# Reading the interface between a minibinder and a DUF3343 protein

The target is a DUF3343 domain-containing protein from Atopobiaceae: MGLATYVATFFSHFGAIKTRGLLREAGIDATLMPVPRALSSSCGTCLRYQARSAAPLGQDQMGEVEQIAEERDGAYAIVWGAEE

The starting design is a minibinder of 94 residues: SIYALLASLFSEKDIEDFIEKFRDPYVKAYNENLDKPRVAVKMIKEPLKHFPFVPQNMRDDLIDSVEDLLQHPNTANLIVDMLEIFLISVLKDQ

A model of the two together, with the target as the first chain:
């Protein structure tokens, strides 16, 4: 029921920038950061945010999100991925 | 729209040429001013005036993203890559 930390990767930098704005409009504070070495990504930036679930991003929207991982103690577990 | 009209005056090549000349001065300024991140932000803000097809809200989004990345070390080249893709994407979206 508590907040978890998620990291979303994107197909492009533009998608990351736009999605950050969408999350802010929904009241979710997200920060752009370089993609951690533990994650593979099509572009070098990702968004880190806290939410009750990954659902705010992984459902549809603009097709910009590539993967979503849950962050725990510096490790990442993929919880959502766009089908290619 | 006015942004689409202005965008018709630019090509992807124009952006690529700009970035090629912008990168080295930016990385140098970034490295020389690690204690003054506003210098790095200012260097992104100033050239945006030369791309009038970018709406103000999108400029604000870019700057916020630059500020986030500046909290991390060694992001100069990543920021320039982001600027290039951003400009090309805005151009194509018009």
């Amino acid at each position: 029921m508590g907040l978890a930390t998620y990291v979303a990767t994107f197909f492009s930098h533009f998608g990351a920038i736009k999605t950050r704005g969408l999350l802010r409009e929904a009241g979710i504070d997200a920060t752009l950061m370089p993609v951690p070495r533990a994650l593979s990504s099509s572009c070098g930036t990702c968004l880190r945010y806290q939410a009750r679930s990954a659902a705010p991003l992984g459902q549809d929207q603009m097709g910009e999100v590539e993967q979503i991982a849950e962050e725990r103690d510096g490790a990442y577990a993929i919880v959502w991925g766009a089908e290619e | 729209s006015i942004y689409a009209l202005l965008a018709s005056l630019f090509s992807e090549k124009d952006i690529e040429d700009f970035i090629e000349k912008f990168r080295d001065p930016y990385v140098k300024a970034y490295n020389e001013n690690l204690d003054k991140p506003r210098v790095a932000v200012k260097m992104i803000k100033e050239p945006l005036k030369h791309f009038p097809f970018v709406p103000q809200n999108m400029r604000d989004d870019l700057i916020d993203s630059v500020e986030d990345l500046l909290q991390h070390p060694n992001t100069a080249n990543l920021i320039v890559d982001m600027l290039e893709i951003f400009l090309i994407s805005v151009l194509k979206d018009q």

The site has two neighboring parts. A target helix presents H13, F14, I17 and R20, and beside it the target's strands present T31, L32, M33, P34 and T45, with G44 in a loop. The binder covers this largely nonpolar surface with helix 4, helix 5 and the loop between them.

All structures and binding outcomes here come from computation, and none has been measured. Each mutant is compared with the parent, meaning the best design up to that point, and every substitution is in the binder.

## Helix 4, the loop and the target's strands

We begin with D64->E and S65->T, both in helix 4. In the parent, D64 forms a salt bridge with target R24, and S65 sits against target I17 and L32. This variant of the binder is predicted to lose much of its affinity. It has no reliable bound structure from which to read new contacts. Each substitution adds just one carbon, so even conservative changes can be costly, although we cannot tell which matters here.

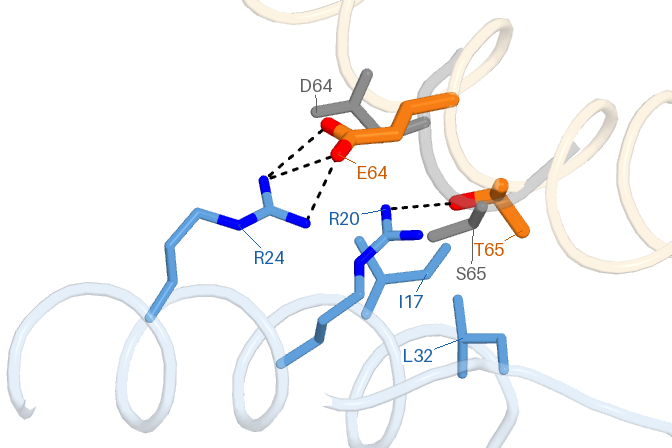
Binder S65->T and D64->E are shown near target I17, R20, R24 and L32, with old side chains gray, new ones orange and target residues blue. The close-ups each come from a single predicted structure, whose polar contacts are dashed; the text follows the consensus of the predictions, so the two can differ.

The next mutant combines D68->W in helix 4 with L78->H in helix 5. D68 makes a salt bridge with target R20, lies against T31 and L32, and hydrogen bonds to the L32 backbone. L78 rests on target P34, G44 and T45. Swapped into the parent, the pair severely impairs predicted binding, and the binder's placement becomes uncertain. Tryptophan cannot reproduce a carboxylate's interactions, and histidine brings polarity to a leucine's packing site, so either could be responsible.

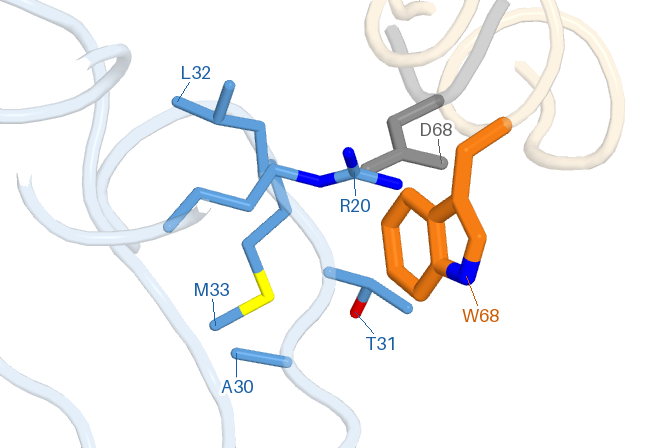
Binder D68->W is laid onto the parent's pose beside target R20, T31 and L32.

In the binder's loop, H72->N replaces a ring that lies over target M33 and P34. The modelled interaction between the target and this variant suffers greatly, and no convincing complex emerges. A plausible reading is that this parent depends on the ring's packing, which the smaller amide cannot supply.

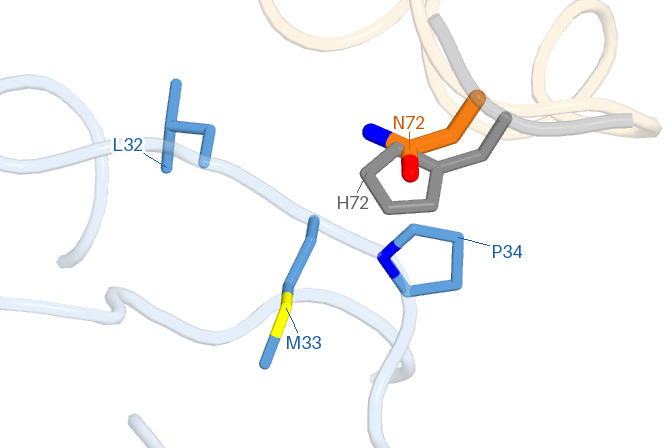
Binder H72->N is shown with target L32, M33 and P34.

Back in helix 4, D64->Q is paired with L69->Y. D64 is the partner of target R24, while L69 nestles among target L32, M33, P34 and T45. When both are introduced, the complex is predicted to be far weaker, with no dependable geometry. Tyrosine may be too large for the leucine's space, but its effect cannot be separated from the loss of charge at position 64.

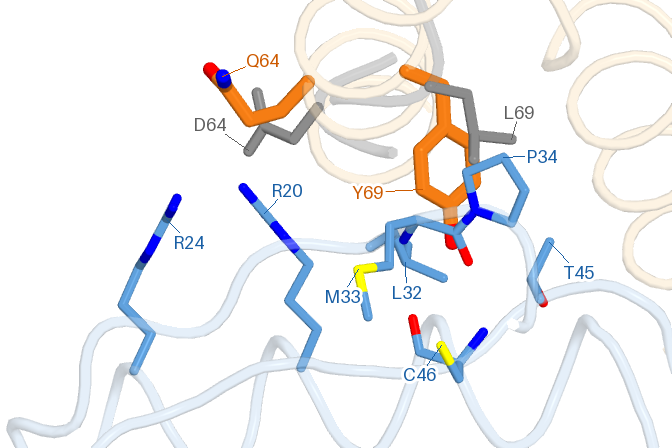
Binder L69->Y and D64->Q are laid onto the parent's pose near target R24, L32, M33, P34 and T45.

Now consider H72->Y together with D93->N. H72 covers target M33 and P34, whereas D93, at the end of helix 5, has no steady contact with the target. This variant gains a great deal of predicted affinity and becomes the parent, carrying both substitutions forward. Y72 covers the same target residues, N93 grazes target F14, and binder S65 eases away from target L32. The larger aromatic ring may suit methionine and proline better, though removing the charge at position 93 could also contribute.

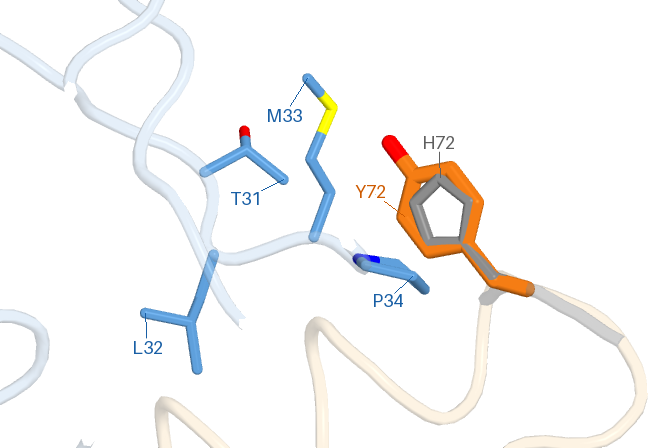
Binder H72->Y is shown with target T31, L32, M33 and P34.

D68->L changes only the aspartate that links helix 4 to target R20 and the backbone of target L32. In the new parent, this change sharply impairs computed binding and leaves the bound arrangement unresolved. Leucine branches much as aspartate does but can form neither a salt bridge nor a side-chain hydrogen bond, which suggests that those polar interactions are what the position contributes.

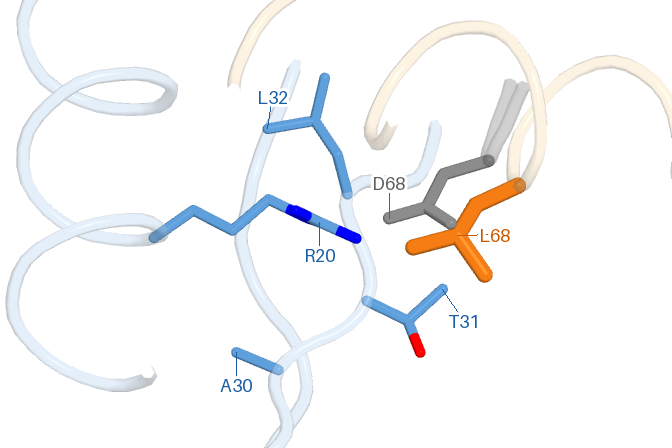
Binder D68->L is laid onto the parent's pose beside target R20, A30, T31 and L32.

One turn away, S65->I replaces a serine that in this parent only brushes target I17, R20 and L32. The predicted interaction suffers badly, and the binder cannot be placed with confidence. Light contact does not guarantee spare room: helix 4 probably passes too close to the target here for a bulky, branched side chain.

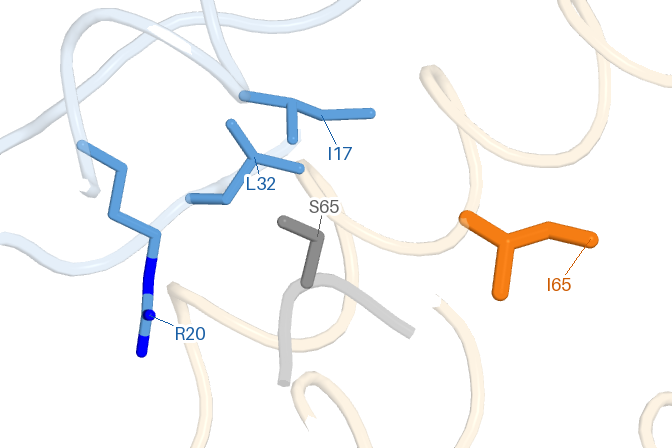
Binder S65->I is laid onto the parent's pose among target I17, R20 and L32.

## The target's helix and the edges of the site

In helix 5, I85->D puts a carboxylate in place of a nonpolar side chain that leans on target H13. When it is introduced, the complex is predicted to be tighter, and this mutant becomes the parent. D85 still touches target H13 and adds hydrogen bonds to the backbone of H13 and F14. Elsewhere, binder S65 regains its contact with target L32, and binder D64 loses its salt bridge to target R24. Backbone NH groups at the start of a helix lack partners within that helix, so the aspartate probably helps by capping them.

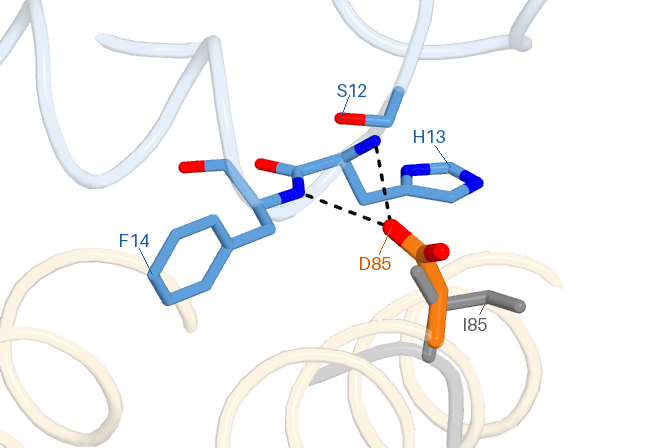
Binder I85->D is shown with target S12, H13 and F14.

Farther along helix 5, N93->L replaces a residue that only skims target F14. The variant loses predicted affinity. L93 does settle against F14, and the bridge from binder D64 to target R24 returns, but binder D68 loses contact with target T31, as does binder F86 with target I17. A new contact at the edge may come at the price of a poorer fit in the center.

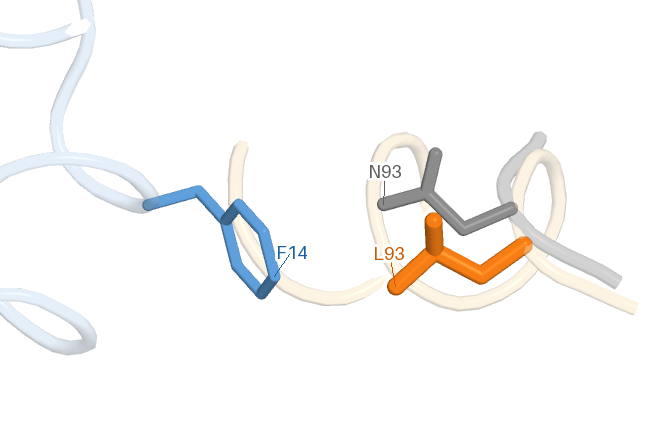
Binder N93->L is shown beside target F14.

The next mutant joins S65->A with Y72->N. S65 touches target I17 and L32, and Y72 covers target M33 and P34. Swapped into the parent, the pair does not appreciably alter predicted binding and is not kept. A65 retains only target I17 and N72 only target P34, while binder L69 and L78 both lose target T45. Recall that asparagine at position 72 is very costly in the starting design. Perhaps D85 makes the loop's packing less essential, or perhaps alanine compensates; this mutant cannot distinguish the two.

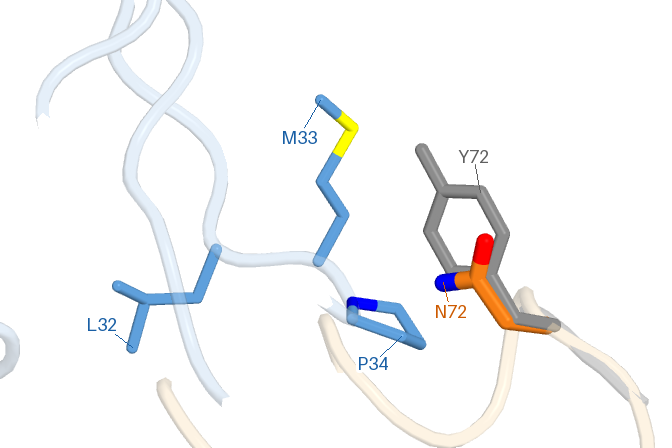
Binder Y72->N is shown with target L32, M33 and P34.

F86->I exchanges the helix 5 ring that lies against target F14 and I17 for a smaller aliphatic group. The modelled interaction suffers greatly. Yet I86 touches both residues, binder M58 reaches target I17, and binder D61 and D64 each form a salt bridge with target R24. These contacts do not explain the loss, although a flat ring may fill the space better than isoleucine.

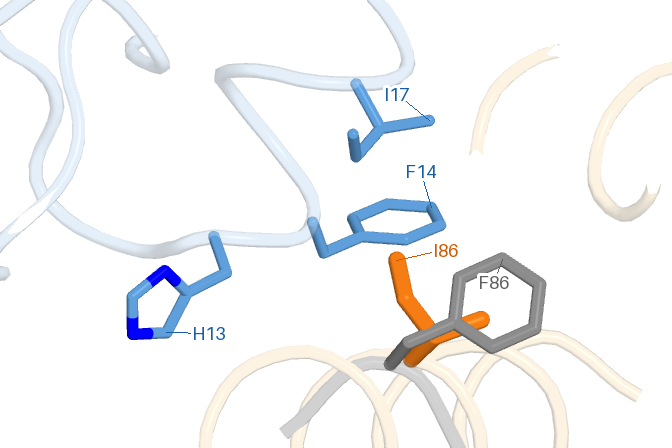
Binder F86->I is shown with target H13, F14 and I17.

In helix 4, D61->E lengthens an acidic side chain that makes only glancing contact with target I17. With this substitution, the computed complex is about as stable as before, so the parent stays. E61 forms a salt bridge with target K18, while binder L69 and L78 lose target T45. The changes may cancel, or the bridge may be worth little at an edge where water competes for both charges.

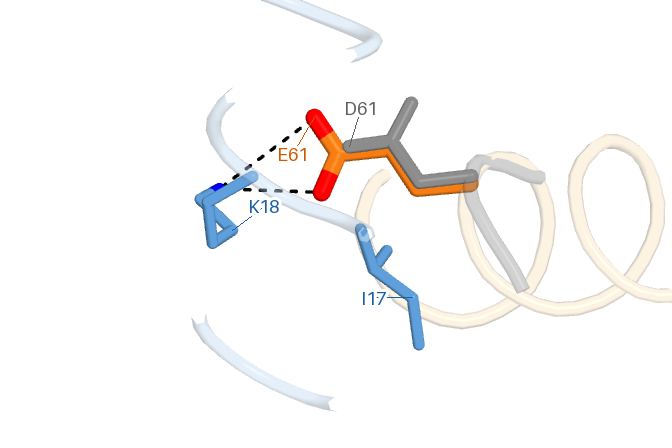
Binder D61->E is shown with target I17 and K18.

## Around target R20

D68->E and Y72->R come together in the next mutant. D68 engages target R20, T31 and L32, and Y72 lies over target M33 and P34. The variant is expected to lose much of its affinity. E68 preserves the salt bridge and backbone hydrogen bond but leaves target T31, and R72 keeps only target M33. Binder L78 picks up target H13, while binder S65, L69 and F86 lose target L32, T45 and I17, respectively. The longer acid may displace helix 4, though the arginine could equally be at fault.

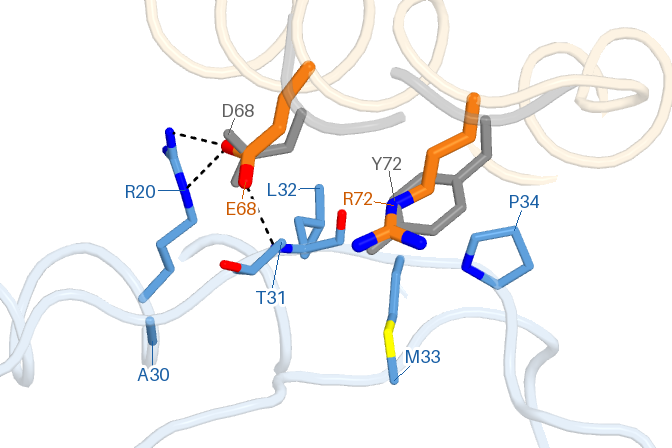
Binder D68->E and Y72->R are shown with target R20, T31, L32, M33 and P34.

S65->E places a long, charged side chain where serine meets target I17 and L32. Swapped into the parent, it strongly impairs predicted binding. E65 keeps both contacts and even forms a salt bridge with target R20, but binder D68 loses target T31 and binder F86 loses target I17. Glutamate may compete with D68 for the arginine. Crowding is the more general explanation, since it also fits the poor showing of the isoleucine and threonine mutants and the tolerance of the one with alanine.

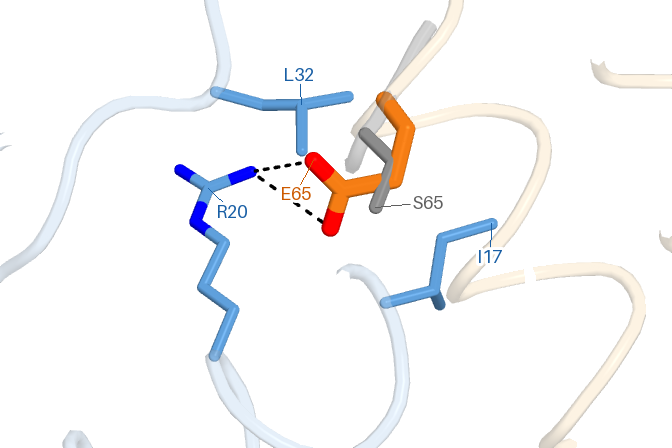
Binder S65->E is shown with target I17, R20 and L32.

## Target F14 and the patch around T45

In helix 5, S89->L enlarges a small residue that sits against target F14. The predicted interaction with the target suffers heavily. L89 still meets F14 and binder D64 regains target R24, but binder F86 loses target I17. The extra bulk probably props helix 5 away from its preferred position.

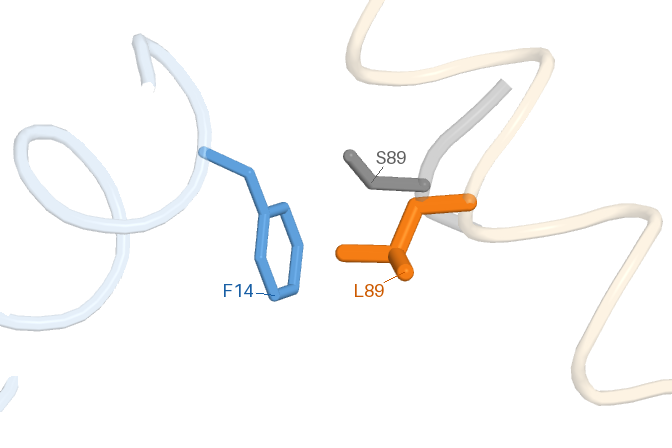
Binder S89->L is shown beside target F14.

L69->G removes the helix 4 side chain that, in this parent, contacts target L32, M33 and T45. When it is introduced, the modelled complex is far weaker and has no well-defined arrangement. Glycine likely leaves a cavity and may also loosen the helix. Taken with the earlier mutant containing Y69, this suggests a space suited to a medium-sized nonpolar group.

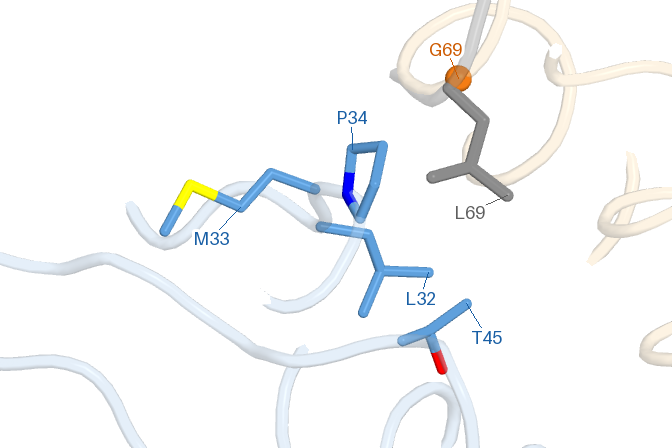
Binder L69->G is laid onto the parent's pose near target L32, M33, P34 and T45.

Next, L78->G and S89->T change opposite ends of helix 5. L78 rests on target P34, G44 and T45, and S89 on target F14. The variant shows a large loss of predicted affinity. G78 has only a faint contact with target H13, T89 stays on target F14, and binder L69 and F86 lose target T45 and I17, respectively. The missing leucine is a likely cause, but threonine's added bulk may also matter.

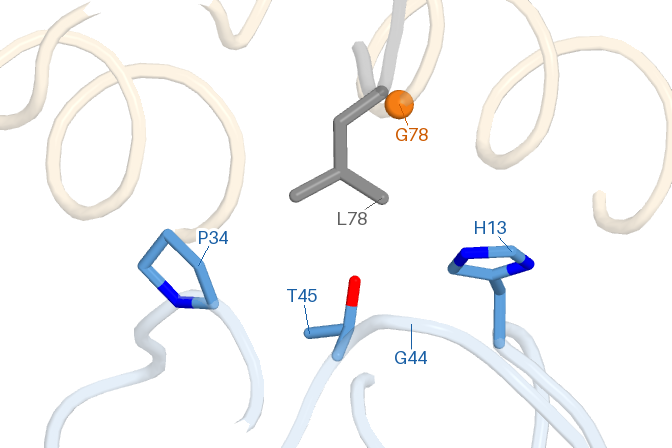
Binder L78->G is shown with target H13, P34, G44 and T45.

L78->V, on its own, shortens that same leucine over target P34, G44 and T45 while keeping it nonpolar. In the parent, this change impairs predicted binding. V78 scarcely reaches target H13, G44 and T45, and binder T75 now touches target P34. Nonpolar character alone seems insufficient, as the position apparently needs leucine's reach too.

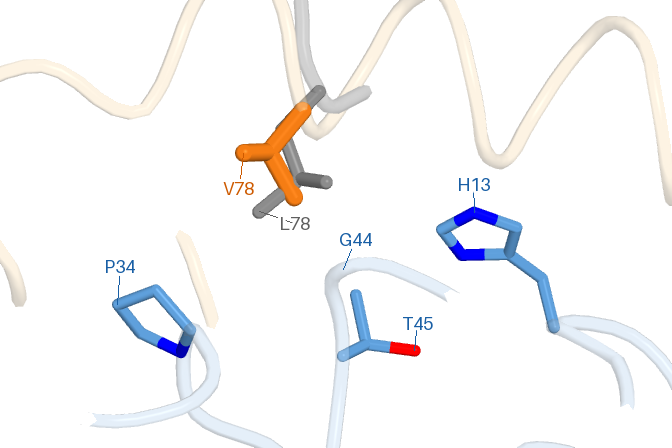
Binder L78->V is shown with target H13, P34, G44 and T45.

In helix 4, M58->Y puts an aromatic ring where methionine touches target F14. The computed interaction is essentially unaffected, and the parent is retained. Y58 also lies against F14, while binder S65 loses target L32. Either large side chain seems able to cover this edge of the site.

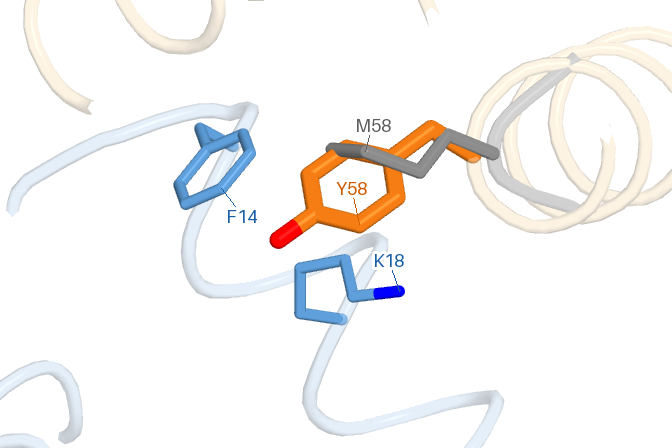
Binder M58->Y is shown with target F14 and K18.

## The interface as a whole

The best design in the series carries H72->Y, I85->D and D93->N. It is predicted to bind far better than the starting design, and its interface is modelled with confidence.

Its sequence is: SIYALLASLFSEKDIEDFIEKFRDPYVKAYNENLDKPRVAVKMIKEPLKHFPFVPQNMRDDLIDSVEDLLQYPNTANLIVDMLEDFLISVLKNQ

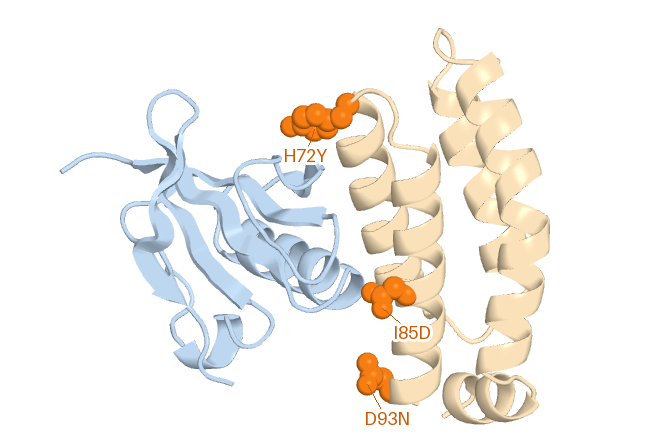
The whole final complex is shown with the target pale blue, the binder pale orange and the side chains that differ from the start as orange spheres.

The predictions favor a binder with aspartates that reach the target's backbone on both sides of the site. Binder D68 bonds to target L32 while pairing with R20, and binder D85 bonds to target H13 and F14. Around them, the preferred packing comes from leucines at binder positions 69 and 78 on the strands and phenylalanine at 86 against target F14 and I17. Binder M82 also contacts target H13 and I17, though no mutant tests it. Tyrosine at 72, over target M33 and P34, is favored together with asparagine at 93, but the need for a ring depends on the rest of the design.

The predictions also favor keeping binder positions 65 and 89 small, whereas positions 58 and 61 tolerate the alternatives tried, and extra salt bridges to target K18 or R24 bring no evident reward. The changes to avoid are adding bulk at 65 or 89, placing leucine at 93, shortening the leucines at 69 or 78, and giving up the ring at 86 or the aspartate at 68.